# Designing a minibinder for a Strongylidae histone deacetylase domain-containing protein

Target, possibly a single domain of the protein: MYFISDESMLNHYCPWDTYHIEVPERLSTILEVTKNPELSKSIRNLQLRSATEEDLEMVHTKKYISDIKRTKDMTKEEQEEFCSNFEDIYVNRQTFDIALLAAGCAFQLVDAVSETGTPGFAAIRPPGHHAFPDRGCGFCIFNNVALAAKYVSTILIVRKE

Starting minibinder: GRYFYFKKYEDLVEAEDLEDDNIFVSYPEEDEDGNPIVIVIAVVDDKVYIYSIDEDGNITKEQVN

Co-folded model of the target and the binder:
């Protein structure tokens, strides 16, 4: 099976609450399992990819994308205040770039699976399936699931041409 | 266990009789309480589906297009 992830995604952590339930360790546990010799023989690691801001516009508003991007330049206190306006998200100065990487990894997996018919697994964070077009929710910043689904639709259109 | 996400992926593929060449993305996610779920995006007959499976084996299916 194809596999895509990156240890840099562990750098998305909550700077103001060390007891936050969406912890980086869920990803590190998956990464350790993939290093097991029995599993690593079956895994095909893919090259990384970051989504562009234009890619995010398939699902998200320009204003929301810009608002998340500005968190790169915020202090911890400003980031906590920003996140207080959402239902349960956190950010740090690396979160925007990590979220672009997570979405881009989903696209890379779609390309590989659609080309070869070999299934794949993306171990990515931040998670995505709760995010709305104009706001984060439920630990989710950008909706990786909806982005990947729209990316699949783009591939299906191209194939018909 | 540490293989939980891979096992739930396989359970979903088996339960829904999904073919390998129709599966595009699978990855771990969480419900609103932080409990683990697995998401699978599959294409069947040019239709895009989002599936989920939780730790209890409950499956959801949503057509996107």
């Amino acid at each position: 099976m194809y596999f895509i992830s990156d240890e840099s995604m562990l750098n998305h952590y909550c700077p103001w609450d060390t007891y936050h339930i969406e912890v980086p360790e869920r990803l590190s546990t998956i990464l350790e399992v993939t290093k097991n010799p029995e599993l690593s023989k079956s895994i095909r690691n893919l090259q990384l990819r970051s989504a562009t801001e234009e890619d995010l516009e398939m699902v998200h508003t320009k204003k929301y994308i810009s608002d998340i991007k500005r968190t790169k330049d915020m202090t911890k206190e400003e980031q906590e205040e920003f996140c207080s306006n959402f239902e349960d998200i956190y950010v740090n100065r690396q979160t925007f770039d990590i979220a672009l990487l997570a979405a881009g990894c989903a696209f890379q997996l779609v390309d590989a699976v659609s080309e070869t018919g070999t299934p794949g697994f993306a171990a990515i964070r931040p998670p995505g399936h709760h995010a709305f077009p104009d706001r984060g929710c439920g630990f989710c910043i950008f909706n990786n699931v909806a982005l990947a689904a729209k990316y699949v639709s783009t591939i299906l259109i191209v194939r018909k041409e | 266990g540490r293989y939980f996400y891979f096992k739930k992926y396989e359970d979903l593929v088996e339960a829904e009789d999904l073919e390998d060449d129709n599966i595009f993305v699978s990855y771990p996610e969480e419900d609103e309480d932080g409990n683990p779920i697995v998401i699978v995006i599959a294409v069947v007959d040019d239709k895009v589906y989002i599936y989920s499976i939780d730790e209890d084996g409950n499956i959801t299916k949503e057509q996107v297009n």

All structures and binding effects described here were computed, not measured.

## Y to P at position 3, E to R at position 30

Binder Y3 touched target V33 and hydrogen-bonded to N36. Binder E30 formed a salt bridge with target R26, bonded to H130 through its backbone and lay near the like-charged E22. Predicted affinity decreased, so the starting design remained the parent sequence, the best so far. The variant could not be placed reliably, and either swap may have been responsible.

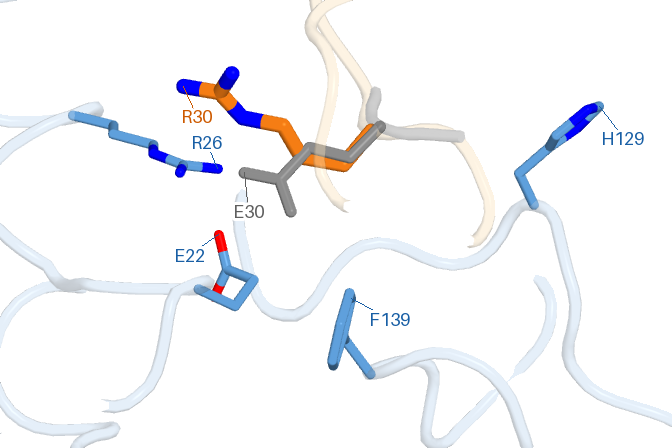
E to R at position 30, with the old side chain gray, the new one orange, and target E22, R26, H129 and F139 blue. The close-ups each come from a single predicted structure, whose polar contacts are dashed; the description keeps to bonds found in a majority of the models.

## Y to R at position 3, D to L at position 46

Binder Y3 lay against target V33, and binder D46 against target K160. This variant was expected to be a much weaker binder, and its position was uncertain. Losing an aromatic ring beside valine or an acid beside lysine could each have been costly.

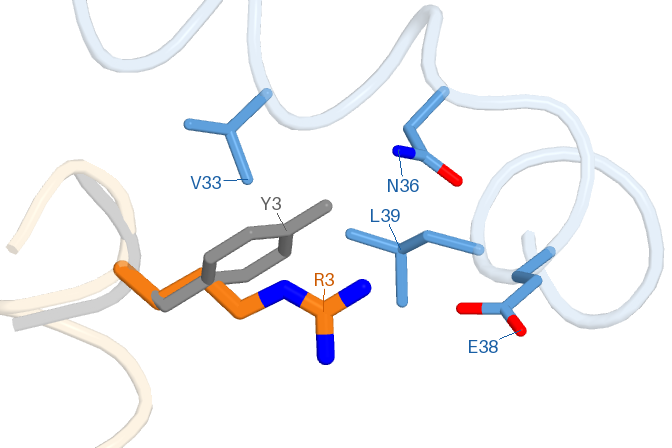
Y to R at position 3, with target V33, N36, E38 and L39.

## Y to F at position 9, E to R at position 30

Binder Y9 only grazed target M1, P119 and F121, while binder E30 paired with target R26. The swaps were predicted to diminish binding, and no dependable pose emerged. Arginine at position 30 was again a suspect, though still not isolated.

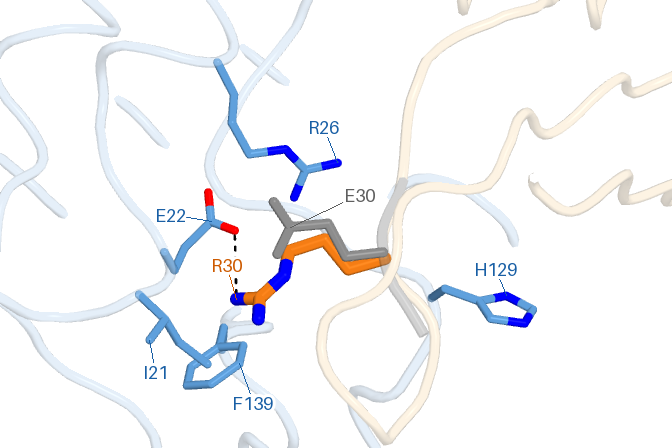
E to R at position 30, with target I21, E22, R26, H129 and F139.

## F to L at position 24, E to Q at position 29

Binder F24 rested on target V110, V113, S114 and V152. Binder E29 touched the target's P127–H129 loop, hydrogen-bonding to the backbone of G128 and H129. The modelled interaction got weaker, with no clear docking arrangement. Leucine may cover the greasy patch less fully, and neutral glutamine may accept hydrogen bonds less strongly.

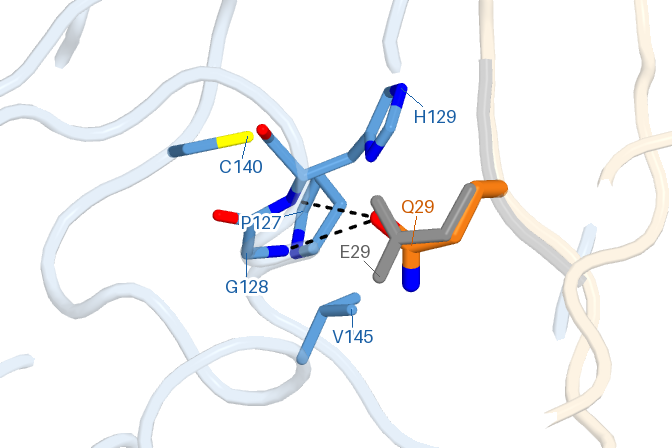
E to Q at position 29, with target P127, G128, H129, C140 and V145.

## D to I at position 21, E to K at position 29

Binder D21 brushed target G117, and binder E29 engaged the backbone of target G128 and H129. The pair was predicted to be damaging. The pose was unresolved, but lysine cannot replace glutamate as a hydrogen-bond acceptor, which may have mattered.

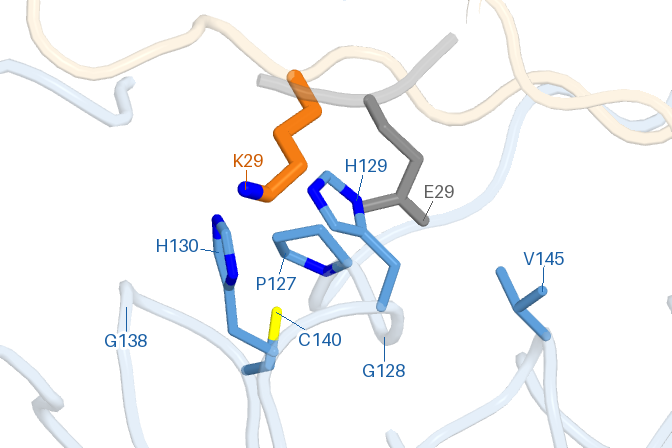
E to K at position 29, with target P127, G128, H129, H130 and C140.

## E to D at position 29, D to F at position 46

Binder E29 reached into the target's P127–H129 loop, and binder D46 met target K160. Predicted affinity decreased sharply, leaving no trustworthy pose. Aspartate keeps the charge but may be too short for the loop, while phenylalanine offers lysine no opposite charge.

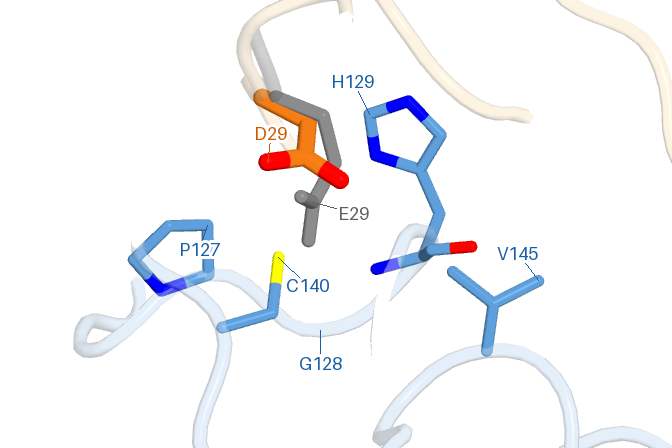
E to D at position 29, overlaid on the earlier design's pose, with target P127, G128 and H129.

## E to K at position 30

Binder E30 sat between a salt-bridge partner, target R26, and a like charge, target E22. This lone swap was expected to give a weaker binder. Although its placement was uncertain, it agreed with both arginine variants, suggesting that a positive charge near R26 costs more than it gains from E22.

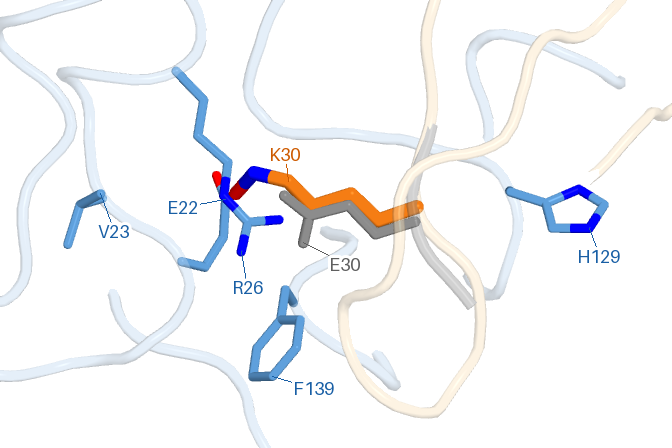
E to K at position 30, with target E22, R26, H129 and F139.

## F to W at position 24, G to S at position 34

Binder F24 covered the target's helical patch around V110 and V113, and binder G34 made a backbone hydrogen bond to target R26. The modelled interaction weakened, and no pose was convincing. Tryptophan may be too bulky, or serine may disfavor a backbone shape that glycine allows.

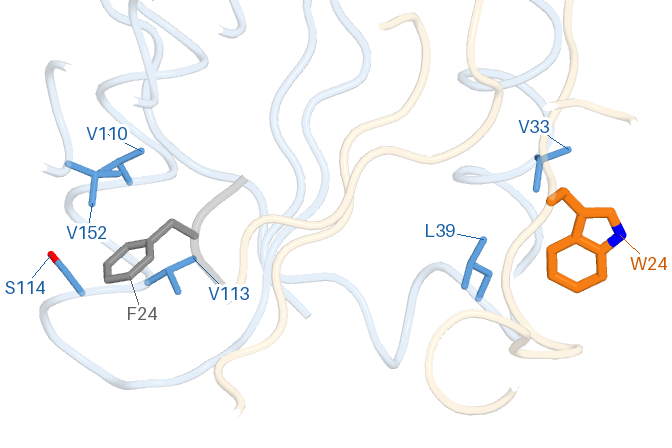
F to W at position 24, overlaid on the earlier design's pose, with target V110, V113, S114 and V152.

## D to Q at position 21

Binder D21, in a loop, had only marginal contact with target G117. The swap was predicted to boost binding, and the variant became the parent sequence.

Q21 was just as peripheral, but its neighbors changed partners. Binder I23 gained backbone pairing with target G120, binder F24 traded target S114 for L109, and binder V25 met target F121. Binder D20 lost target P119, and binder S26 lost its backbone bond to target A122. The benefit probably came indirectly, from a shift in strand pairing.

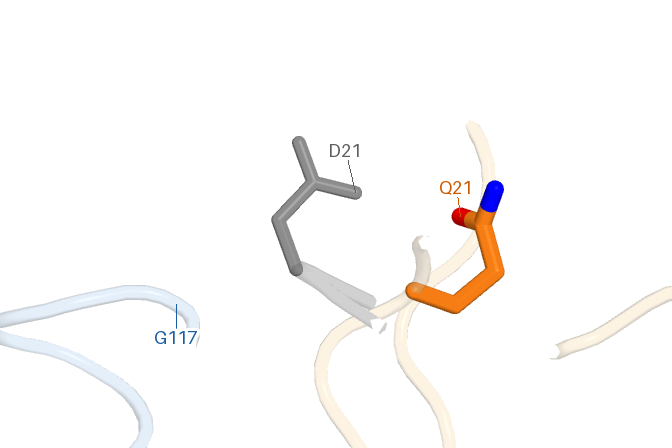
D to Q at position 21, with target G117.

## V to K at position 43, D to N at position 46

Binder V43 touched target L156, and binder D46 touched target K160. Predicted affinity decreased. K43 still reached L156, but N46 left K160, and binder I23 lost its pairing with target G120. Adding a positive charge and removing a negative one near K160 may have been unfavorable.

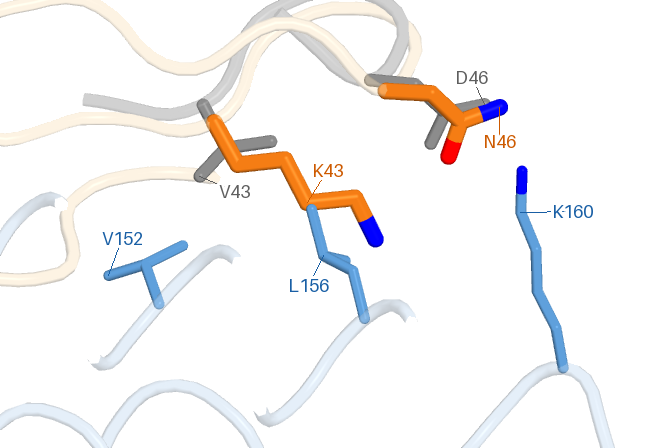
V to K at position 43 and D to N at position 46, with target V152, L156 and K160.

## Q to N at position 21, I to D at position 39

Binder Q21 skimmed target G117, while binder I39 lay against target V145. Together the swaps were predicted to be highly damaging. N21 stayed peripheral. D39 still touched V145 and hydrogen-bonded to target H129, but binder Y3, Y5 and F6 lost contacts. Placing a charge against a nonpolar surface probably cost more than the new bond repaid.

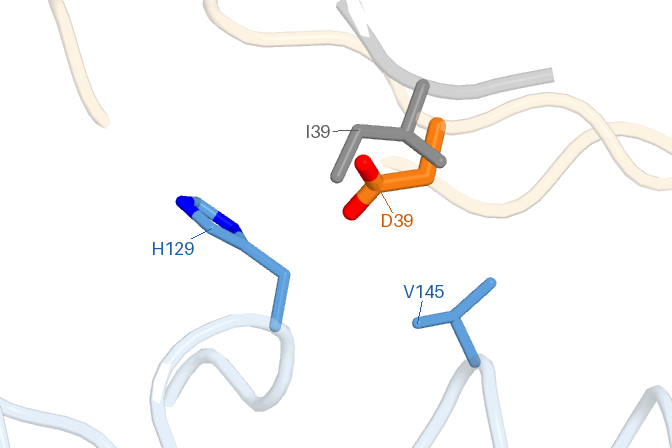
I to D at position 39, with target H129 and V145.

## I to V at position 23, Y to F at position 27

Binder I23 paired with the backbone of target G120. By now, binder Y27 lay against target I30, F121 and A123, with backbone bonds to A122 and I124. The modelled interaction got much stronger, and both swaps entered the parent sequence.

F27 kept those contacts, V23 added target P119, and binder F6 and P28 gained target M1 and I30, respectively. Removing a hydroxyl from nonpolar surroundings may have helped, although neither swap was tested alone.

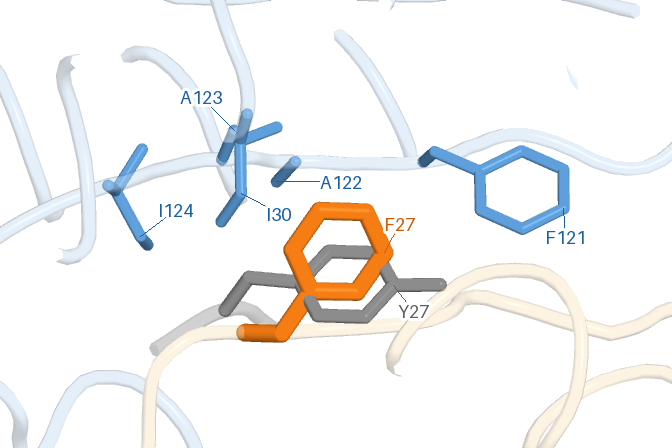
Y to F at position 27, with target I30, F121, A122, A123 and I124.

## R to T at position 2, F to L at position 27

Binder R2 touched target V33, and binder F27 occupied the site formed by target I30, F121 and A123. This variant was expected to be a weaker binder. T2 kept V33 and added target T29, whereas L27 retained its backbone bonds but lost A123. Leucine may fill the site less well than a ring.

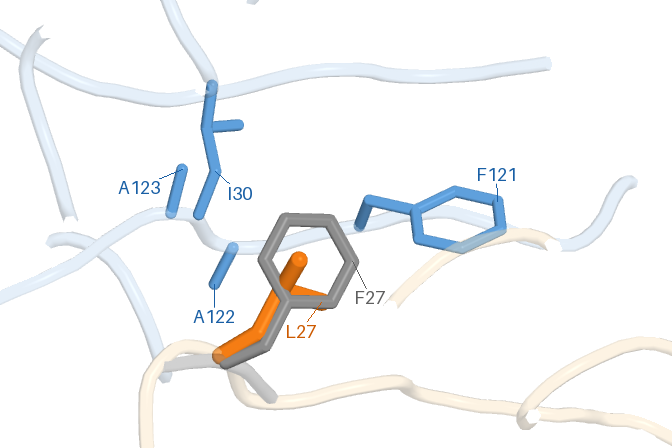
F to L at position 27, with target I30, F121, A122 and A123.

## F to L at position 6, I to K at position 41

Binder F6 nestled among target M1, V33, T34, L39 and F121, and binder I41 against target V145, A148 and A149. The swaps were predicted to diminish binding greatly, and the model settled on no reliable arrangement. A smaller side chain in one hydrophobic site and a charge in the other were both plausible causes.

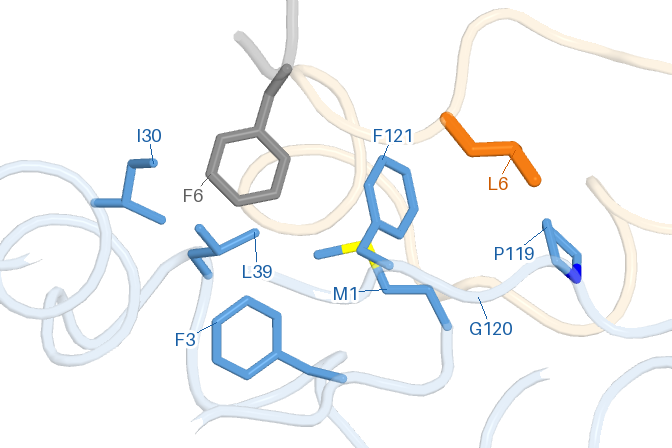
F to L at position 6, overlaid on the earlier design's pose, with target M1, I30, L39 and F121.

## Y to W at position 5, V to M at position 38

Binder Y5 touched target I30, while binder V38 had no persistent target contact. The pair was predicted to be advantageous and was carried into the parent sequence.

Neither new side chain touched the target consistently, so direct contacts did not explain the gain. Elsewhere, binder Y3 gained target L39 but lost its bond to N36, and binder F27 added contact with target A122. Binder E30 reached target P127 and moved away from E22, possibly easing repulsion.

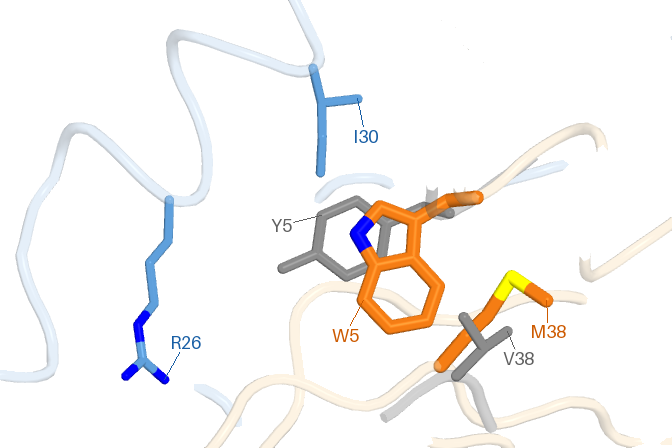
Y to W at position 5 and V to M at position 38, with target R26 and I30.

## D to Y at position 31

Binder D31 made a backbone hydrogen bond to target H130. Predicted affinity decreased steeply, and the parent sequence was kept. Y31 lost that bond and only grazed H130 and F139. Binder E30 returned toward target E22, and binder V23 lost its pairing with target G120, suggesting that the bulky ring disturbed the wider fit.

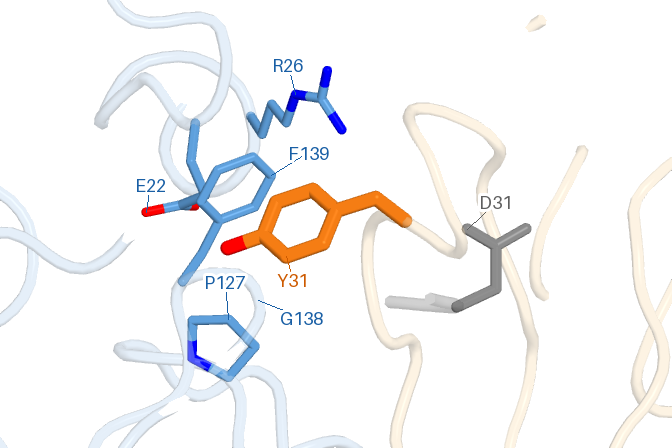
D to Y at position 31, with the old binder overlaid on the new pose and target E22, R26, P127, G138 and F139 shown.

## The final design

The best design overall carried W5, Q21, V23, F27 and M38. It was expected to be a far stronger binder than the start, and its interface was modelled with confidence.

Final minibinder: GRYFWFKKYEDLVEAEDLEDQNVFVSFPEEDEDGNPIMIVIAVVDDKVYIYSIDEDGNITKEQVN

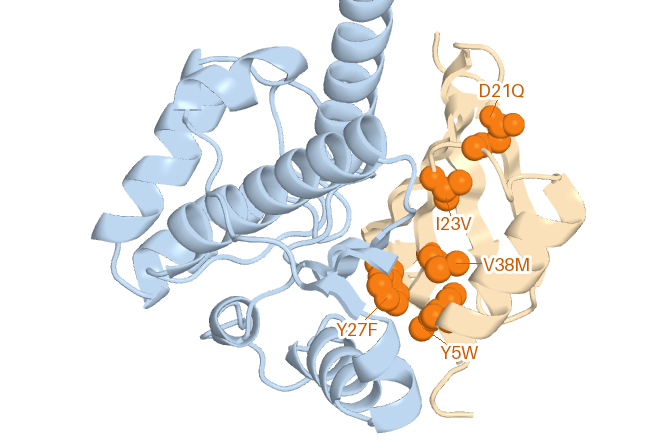
The final complex, with the target pale blue, the binder pale orange and side chains changed from the start as orange spheres.

## What this target wants from a binder

The predictions favor a strand that pairs with target G120–I124 through binder V23, V25 and F27, flanked by hydrophobic contacts. Binder F27 suits the site at target I30 and F121, F24 the patch around target V110, and F6 the surface around target L39. Nonpolar binder I39, I41 and V43 follow the target helix from V145 to L156.

At the polar edges, they favor binder E29, E30 and D31 along target P127–H130, binder D46 opposite target K160, and glutamine over aspartate at binder position 21.

The clearest things to avoid, each predicted from a single swap, are positive charge at binder position 30 and tyrosine at 31. Paired swaps also argue, less firmly, against replacing Y3, E29 or D46, resizing the phenylalanines at 6, 24 and 27, or putting charges at 39, 41 and 43.